Antibody substitutions against an HxlR family regulator

The target is an HxlR family transcriptional regulator from Sinomicrobium oceani, possibly one domain of the full protein: MPFSTRETSEKTNVKPVSVLFDLLGRSRAVDILWYLSSGTRTFRKLRDHCSPVSPTTLDKRLKELIQGCLIEKIPEGYALTTQGKDILEILKPLEPWATQWASMFEKP

The starting binder is an antibody Fv: VH: EVQLVESGGGLVQPGGSLRLSCAASGYTFDDYDINWVRQAPGKGLEWMGWIDTDFGLTIYADSVKGRFTFSLDTSKSTAYLQMNSLRAEDTAVYYCARLPFILSAGYWGQGTLVTVSS VL: DIQMTQSPSSLSASVGDRVTITCKASQNISRQLAWYQQKPGKAPKALIYSASYLSSGVPYRFSGSGSGTDFTLTISSLQPEDFATYYCQQDDGDVYTFGQGTKVEIK

Here is the predicted structure of the unmutated complex.
Amino acid sequence: MPFSTRETSEKTNVKPVSVLFDLLGRSRAVDILWYLSSGTRTFRKLRDHCSPVSPTTLDKRLKELIQGCLIEKIPEGYALTTQGKDILEILKPLEPWATQWASMFEKP
Amino acid sequence: EVQLVESGGGLVQPGGSLRLSCAASGYTFDDYDINWVRQAPGKGLEWMGWIDTDFGLTIYADSVKGRFTFSLDTSKSTAYLQMNSLRAEDTAVYYCARLPFILSAGYWGQGTLVTVSS
Amino acid sequence: DIQMTQSPSSLSASVGDRVTITCKASQNISRQLAWYQQKPGKAPKALIYSASYLSSGVPYRFSGSGSGTDFTLTISSLQPEDFATYYCQQDDGDVYTFGQGTKVEIK
Repeated sequence: MPFSTRETSEKTNVKPVSVLFDLLGRSRAVDILWYLSSGTRTFRKLRDHCSPVSPTTLDKRLKELIQGCLIEKIPEGYALTTQGKDILEILKPLEPWATQWASMFEKP
Repeated sequence: EVQLVESGGGLVQPGGSLRLSCAASGYTFDDYDINWVRQAPGKGLEWMGWIDTDFGLTIYADSVKGRFTFSLDTSKSTAYLQMNSLRAEDTAVYYCARLPFILSAGYWGQGTLVTVSS
Repeated sequence: DIQMTQSPSSLSASVGDRVTITCKASQNISRQLAWYQQKPGKAPKALIYSASYLSSGVPYRFSGSGSGTDFTLTISSLQPEDFATYYCQQDDGDVYTFGQGTKVEIK
């Protein structure tokens, strides 16, 4: 696990929040987490939601999120971990904030 | 401890076939792709492609597409590289690797030499 | 495919020198870049991943920096065991690409 290993925490001048931003900043990463907030999703449903995206790109994103301990594989597909649910609760206020923020770009 | 061990290299004539194995240990095999990388004598590293350990999704470099096939035996945490229609320019040390993701370092096997010679 | 160009292709340096190797990507790869060290007859050894994260057991004289298209590996004080070939590698797309390598030789 990135934060529990000596490799990620030892004198690398890398703050944990920067690691989080790297992970969440990957294409579709946050989108995948949000989609999973309403339940377990199969690879096919995730691919349809993220379209257009290649299956190999989607697979890579999912493995990155698993390595980051935010999602897990289960027999029914992919689901949020406790940490994945926690980070989504932290991100949730961004929705109304972003809606208001975006209105600033649309000038009459 | 993450370990990748290649085997199956050797001498083969042009046009021949050879199968390499990559035995993985020390981590959850299904969580990471397996990459194949080769290095011709005195040359740099050439990525050959990867195989997804969950679904068997594959991407091949153009240089090997159609001649080389990746496969898995997940019950043995092992990846295979089937090489067909071998050519002299395929002579190289072949590595399997778990290449870096955003959150993890890369790990390499020791390599296995394939010599294609007439 | 994303092309990775290293410079220089080779360099000569003395023990104690500061050595800088650069790697340029043909498109924005964010921080998805790794550095490897390879000695003759040996497998590549991971040095850096995600542009700046040191791999386990790598001495602190190695550091990586950069984001986007321009990346740097720095050896702050070259040691005898650091004479080797260094490769960068991107992992941003579906296709992974290595730089052509930089050979660091003793002066």

The site centres on a helical stretch of the target carrying Thr56, Asp59, Lys60, Lys63, Glu64 and Gln67. Beside it lie Asp22 and Leu23 on another helix, Arg26 in a loop, and Phe43 and Lys73 toward one edge. Binder residues are marked HC (heavy chain) or LC (light chain) and numbered sequentially along each chain; unmarked residues belong to the target. Every structure and binding outcome here is a computer prediction, with no assay behind it. Each design is built from, and compared with, the best one so far: the incumbent.

Design 1. The variant with HC Asp31Trp, LC Tyr49Arg and LC Gly93Trp is a drop, predicted to bind the target worse. In the incumbent, HC Asp31 in CDR-H1 only grazes Lys63, Ile66 and Gln67, framework residue LC Tyr49 rests on Glu7, and LC Gly93 in CDR-L3 hydrogen bonds to Lys60 through its backbone. The variant has no reliable modelled pose, so its contacts are unknown. Tryptophan may crowd a spot where glycine lets the backbone approach closely, but the blame could lie with any of the three.

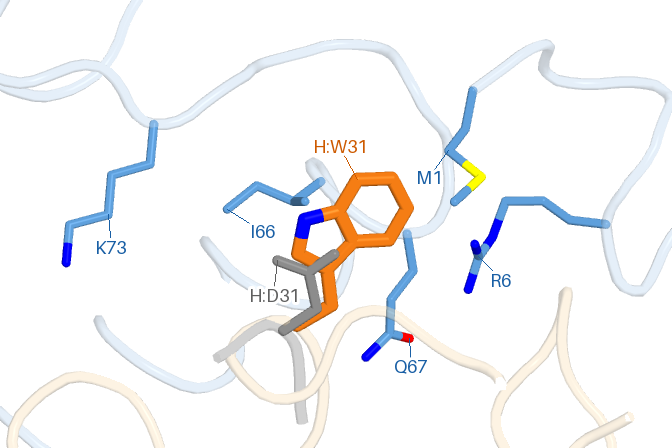
HC Asp31Trp near Ile66, Gln67 and Lys73, with the old side chain in gray, the new one in orange and target residues in blue. Dashes in these pictures mark polar contacts in a single prediction; some don't hold up in repeat predictions, and the text doesn't count them.

Design 2. I'd call HC Ile102His a loser for predicted binding. This CDR-H3 isoleucine lies against Asp22, Leu23 and Arg26, and with histidine the complex can't be modelled with confidence. My inference is that a flat, polar ring is a poor replacement for aliphatic carbon next to Leu23 and the stems of those charged side chains.

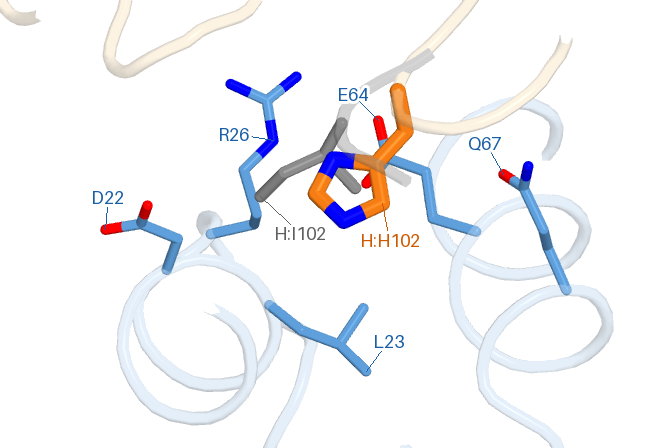
HC Ile102His among Asp22, Leu23, Arg26 and Glu64.

Design 3. The substitution set HC Ile102Val, LC Tyr53Phe and LC Asp94Asn underperforms the incumbent in the prediction. LC Tyr53 in CDR-L2 sits on Val14 and Val19 and hydrogen bonds to Asp22, while LC Asp94 in CDR-L3 hydrogen bonds to Ser54, Thr56 and Thr57. Phenylalanine lacks the hydroxyl, asparagine lacks the charge, and valine trims a carbon from the HC side chain beside Leu23. Weakened hydrogen bonding is plausible, but no dependable pose emerges and the three effects can't be separated.

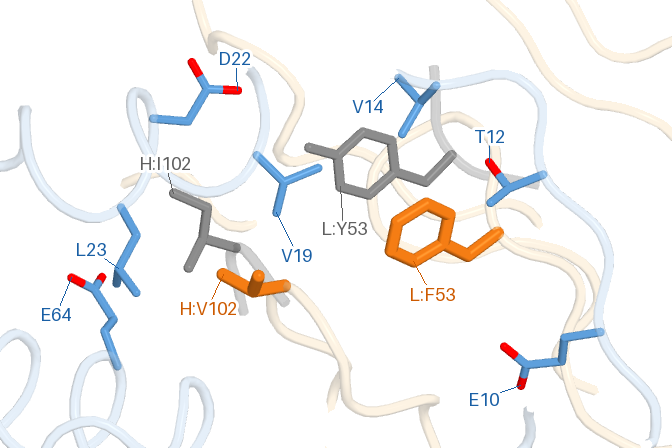
LC Tyr53Phe and HC Ile102Val with Val14, Val19, Asp22 and Leu23.

Design 4. On this prediction, HC Asp52His would make binding weaker. The CDR-H2 aspartate has mixed company: it forms a salt bridge with Lys63 but also presses against the like-charged Asp59. Histidine leaves the binder's placement uncertain. It may be too bulky here, and it gives up the attraction to Lys63 with nothing added nearby to compensate.

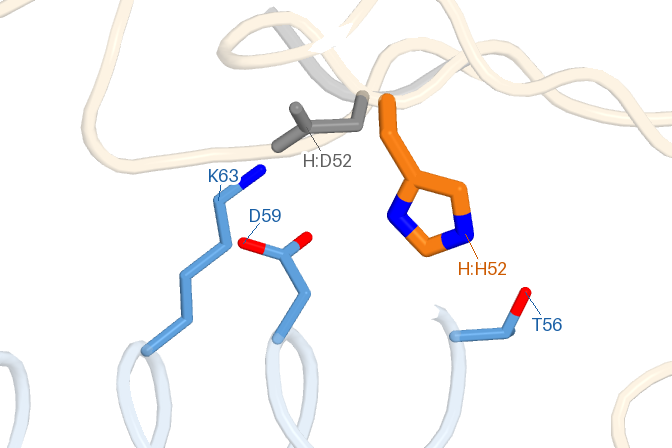
HC Asp52His beside Thr56, Asp59 and Lys63.

Design 5. With HC Phe55Gln, predicted affinity falls relative to the incumbent. HC Phe55, in CDR-H2, leans on the target's Phe43. There is no trustworthy pose for the glutamine version, but a polar amide is probably a poor way to cover this hydrophobic patch.

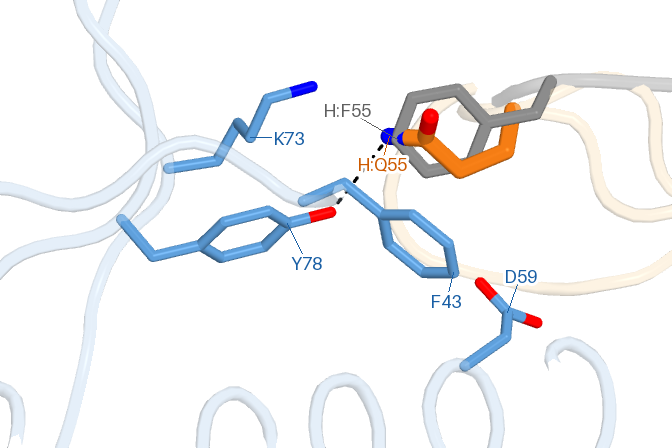
HC Phe55Gln near Phe43, Asp59, Lys73 and Tyr78.

Design 6. The LC Arg31Thr variant is one to drop, with worse binding expected. The arginine reaches from CDR-L1 to form a salt bridge with Asp22. Threonine is short and neutral and cannot make that pairing. This is the likely cause, although the variant's structure is too uncertain to confirm it.

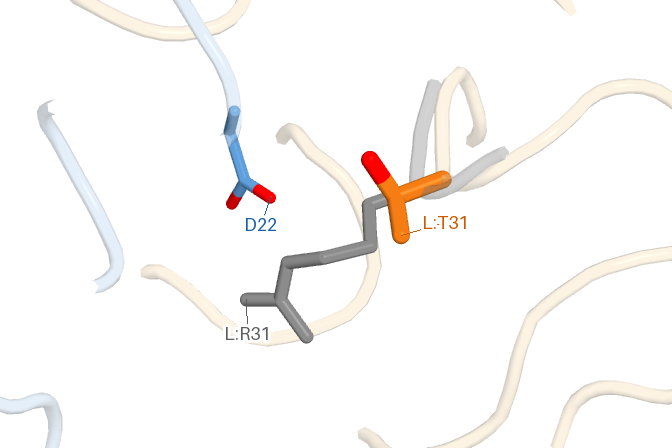
LC Arg31Thr opposite Asp22.

Design 7. I'd count HC Asp31Gly, HC Tyr32Arg and HC Leu103Gln, taken together, as a loss for predicted binding. HC Tyr32 in CDR-H1 and HC Leu103 in CDR-H3 both rest on Gln67, which HC Asp31 merely brushes. The new residues yield no convincing pose. Putting polar side chains in place of the ring and the leucine may undo the packing around Gln67, and glycine may loosen the loop, but none is tested alone.

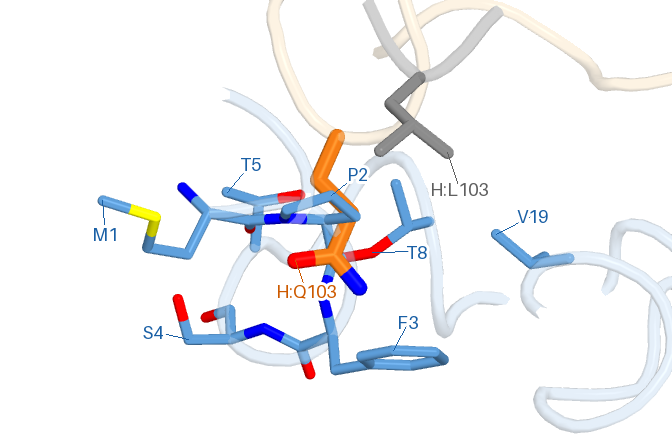
HC Leu103Gln, with the variant laid onto the earlier design's pose, near Met1, Pro2, Phe3 and Val19.

Design 8. The set HC Leu103Ile, LC Leu54Ile and LC Asp91Pro roughly matches the incumbent in predicted binding. HC residue 103 moves from Gln67 to Phe3, and LC residue 54 in CDR-L2 stays marginal. In CDR-L3, LC Pro91 loses the backbone hydrogen bond to Lys60 and only skims that residue and Arg26. Elsewhere, HC Asp31 gains a backbone hydrogen bond to Gln67, HC Phe101 trades Lys63 and Gln67 for Arg26, and HC Ile102 leaves Leu23. The gains and losses seem to cancel, and the starting design remains the incumbent.

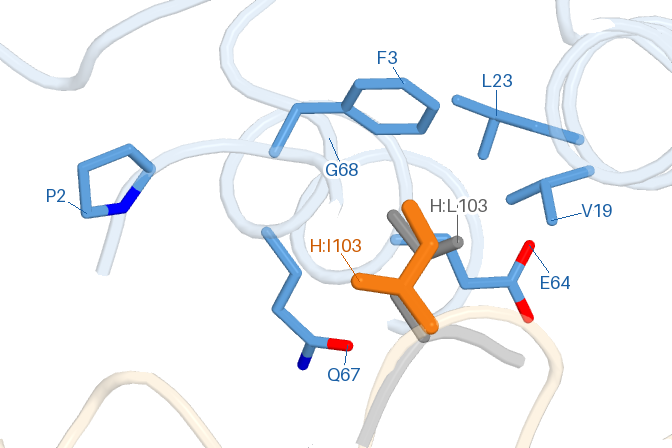
HC Leu103Ile with Phe3, Val19, Leu23 and Gln67.

Design 9. HC Asp52Asn would, by this prediction, weaken binding. Asparagine keeps the aspartate's shape and removes the repulsion from Asp59, but also sacrifices the salt bridge to Lys63. The pose is again unresolved. Size can hardly be the problem here, so I suspect that giving up the hold on Lys63, with no other change to make up for it, costs more than the relief is worth.

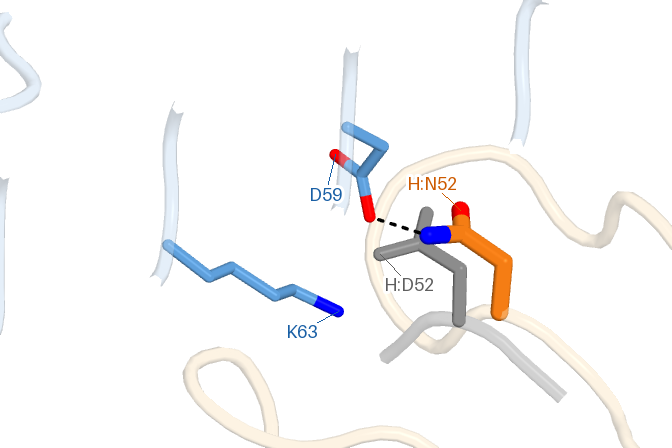
HC Asp52Asn beside Asp59 and Lys63.

Design 10. HC Phe101Tyr raises predicted affinity far above the incumbent's. The CDR-H3 phenylalanine lies across Lys63, Glu64 and Gln67; tyrosine keeps all of these and reaches Lys60 too. Around it, HC Asp33 settles against Lys63, HC Asp54 gains a salt bridge to the same lysine and HC Asp31 makes a backbone hydrogen bond to Gln67, while HC Leu103 lets go of Gln67. A large ring with a polar tip plausibly suits a surface of long side chains with charged ends, although no hydrogen bond from the hydroxyl is identified. This becomes the incumbent.

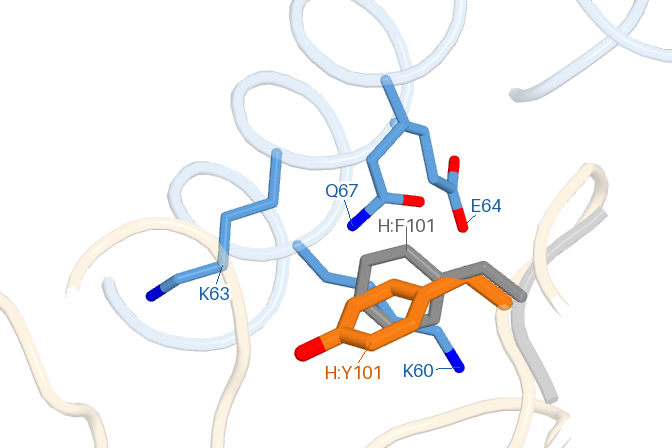
HC Phe101Tyr with Lys60, Lys63, Glu64 and Gln67.

Design 11. The HC Ser104Ala variant is a drop, modelled as binding less well. In the incumbent, this CDR-H3 serine hydrogen bonds to Gln67, whereas alanine makes only glancing contact. The two differ by just a hydroxyl, so the lost bond is the natural explanation.

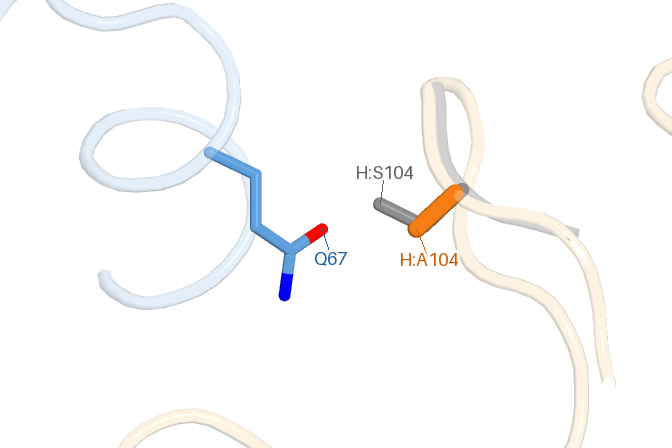
HC Ser104Ala next to Gln67.

Design 12. I'd call HC Phe55Leu about neutral for predicted binding. Leucine covers Phe43 as phenylalanine does, though nearby HC Asp54 loses its salt bridge to Lys63. Read alongside the glutamine result, this suggests that the position needs a hydrophobic side chain but not necessarily an aromatic one. The incumbent keeps its phenylalanine.

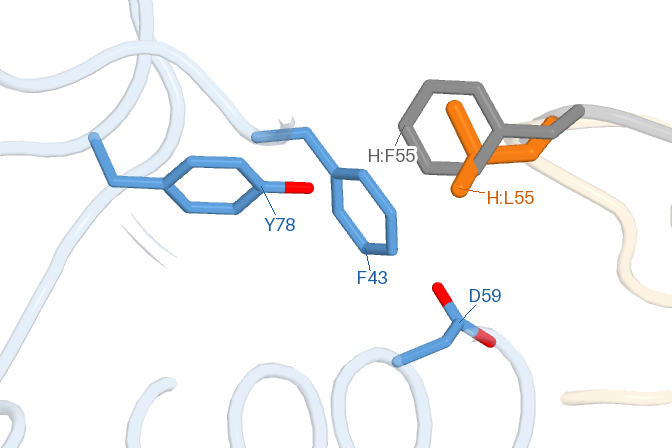
HC Phe55Leu near Phe43, Asp59 and Tyr78.

Design 13. HC Tyr101His falls far short of the incumbent in the prediction. Tyrosine spans Lys60, Lys63, Glu64 and Gln67, while histidine holds only Glu64, albeit with a hydrogen bond. The HC Asp54 salt bridge to Lys63 and the HC Ser104 bond to Gln67 also go, as HC Leu103 returns to Gln67 and LC Tyr96 meets Lys60. Polarity alone is apparently not enough: the smaller ring covers too little of the helix.

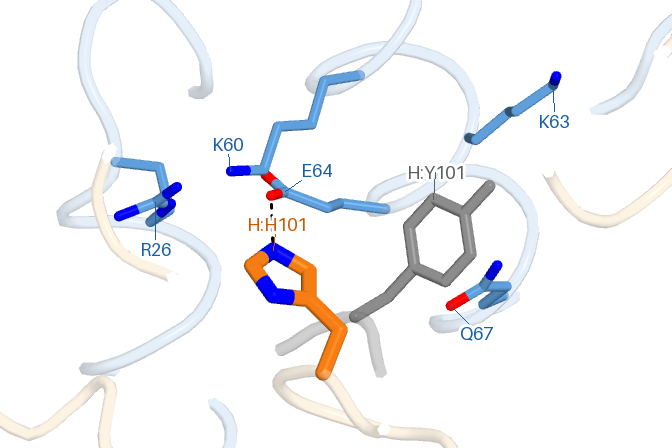
HC Tyr101His with Arg26, Lys60, Lys63, Glu64 and Gln67.

Design 14. On this prediction, HC Asp54Glu, HC Ile102Leu and LC Tyr49Phe together would make binding much weaker. In CDR-H2, HC Glu54 keeps the salt bridge to Lys73 and adds a hydrogen bond to Tyr78, but loses Lys63 and remains close to Asp59. HC Leu102 adds Leu23 to the isoleucine's contacts with Asp22, Arg26 and Glu64, and LC residue 49 shifts from Pro2 to Phe3. Meanwhile HC Tyr101 slips off Lys60, and HC Asp31 loses its backbone bond to Gln67. The grip on the central helix may be loosening, but the contacts don't fully explain so large a fall or single out a culprit.

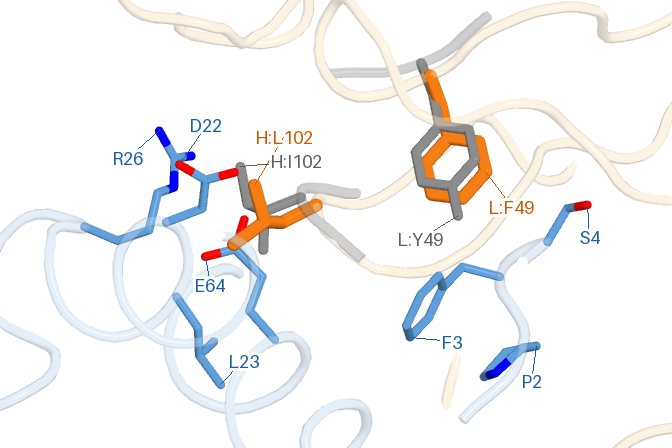
HC Ile102Leu and LC Tyr49Phe with Pro2, Phe3, Asp22, Leu23, Arg26 and Glu64.

Design 15. With HC Ile102Val, predicted affinity rises above the incumbent's. Valine retains Asp22, Arg26 and Glu64 and picks up Leu23. Leucine touches the same residues in design 14, so that alone may not be the reason; perhaps the compact, branched side chain lets the loop seat more comfortably. The substitution is carried forward. It also appears in design 3, with different partners and before HC Tyr101, which shows how a losing set can conceal a useful member.

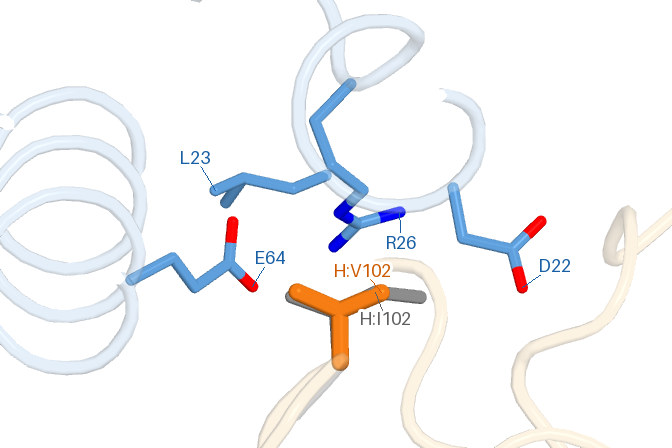
HC Ile102Val among Asp22, Leu23, Arg26 and Glu64.

Design 16. The variant with HC Asp52Thr, HC Thr53Ser and LC Asp91Gly is a keeper, predicted to bind the target better. HC Thr52 still rests on Asp59, now without the charge repulsion or the salt bridge to Lys63. Next door, HC Ser53 hydrogen bonds to Lys63, which the threonine it replaces hardly reaches. LC Gly91 preserves the backbone bond to Lys60. HC Val102 gains a backbone hydrogen bond to Glu64, and HC Tyr101 comes off Lys63. The serine may supply the compensation missing in designs 4 and 9, but the credit belongs to the set, and all three are kept.

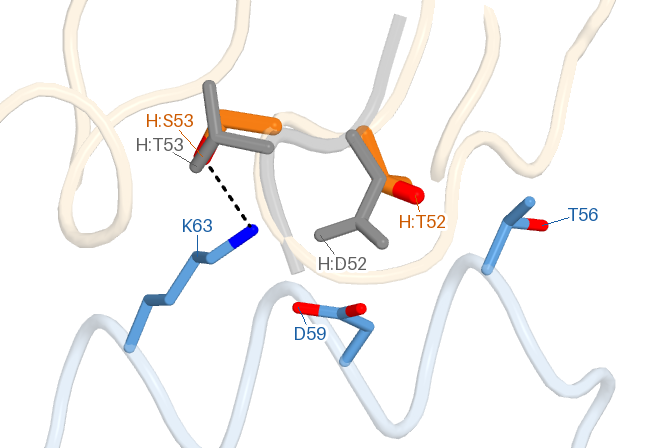
HC Asp52Thr and HC Thr53Ser beside Thr56, Asp59 and Lys63.

The best design overall is design 16, which carries HC Asp52Thr, HC Thr53Ser, HC Phe101Tyr, HC Ile102Val and LC Asp91Gly. Its interface is modelled with confidence, and it is predicted to bind far better than the start: VH: EVQLVESGGGLVQPGGSLRLSCAASGYTFDDYDINWVRQAPGKGLEWMGWITSDFGLTIYADSVKGRFTFSLDTSKSTAYLQMNSLRAEDTAVYYCARLPYVLSAGYWGQGTLVTVSS VL: DIQMTQSPSSLSASVGDRVTITCKASQNISRQLAWYQQKPGKAPKALIYSASYLSSGVPYRFSGSGSGTDFTLTISSLQPEDFATYYCQQGDGDVYTFGQGTKVEIK

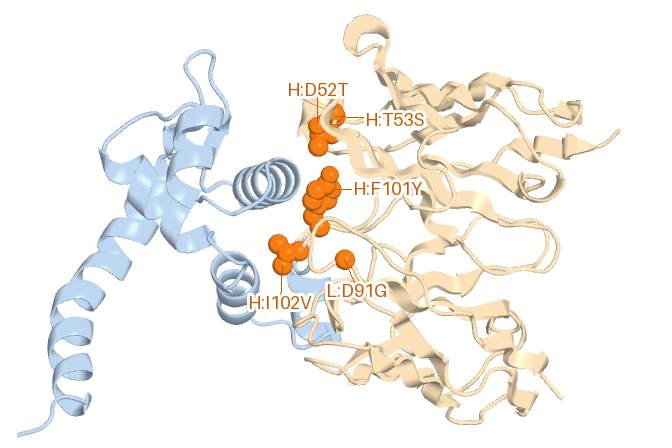
The whole final complex, with the target in pale blue, the binder in pale orange and side chains that differ from the start as orange spheres.

So what does this target want? The predictions favor a CDR-H3 fitted closely to its helices: tyrosine at HC 101 across Lys60, Glu64 and Gln67, a small aliphatic valine at HC 102 by Leu23, and a serine hydroxyl at HC 104 for Gln67. In CDR-H2 they favor a hydrophobic residue at HC 55 against Phe43, either phenylalanine or leucine. A neutral HC 52 beside Asp59 is favored only as part of a set that also gives Lys63 a hydrogen bond from HC Ser53, with HC Asp33 and HC Asp54 still supplying salt bridges.

On the light chain, the predictions favor arginine at LC 31 to pair with Asp22. The best design also retains LC Tyr53 against Asp22, LC Asp92 against Arg26, LC Asp94 against Ser54, Thr56 and Thr57, and backbone bonds from LC Gly91 and LC Gly93 to Lys60, though none of these is tested alone. The changes to avoid, on these predictions, are histidine at HC 101 or 102, glutamine over Phe43, a lone swap of HC Asp52 to histidine or asparagine, and removing the HC Ser104 hydroxyl or the LC Arg31 charge.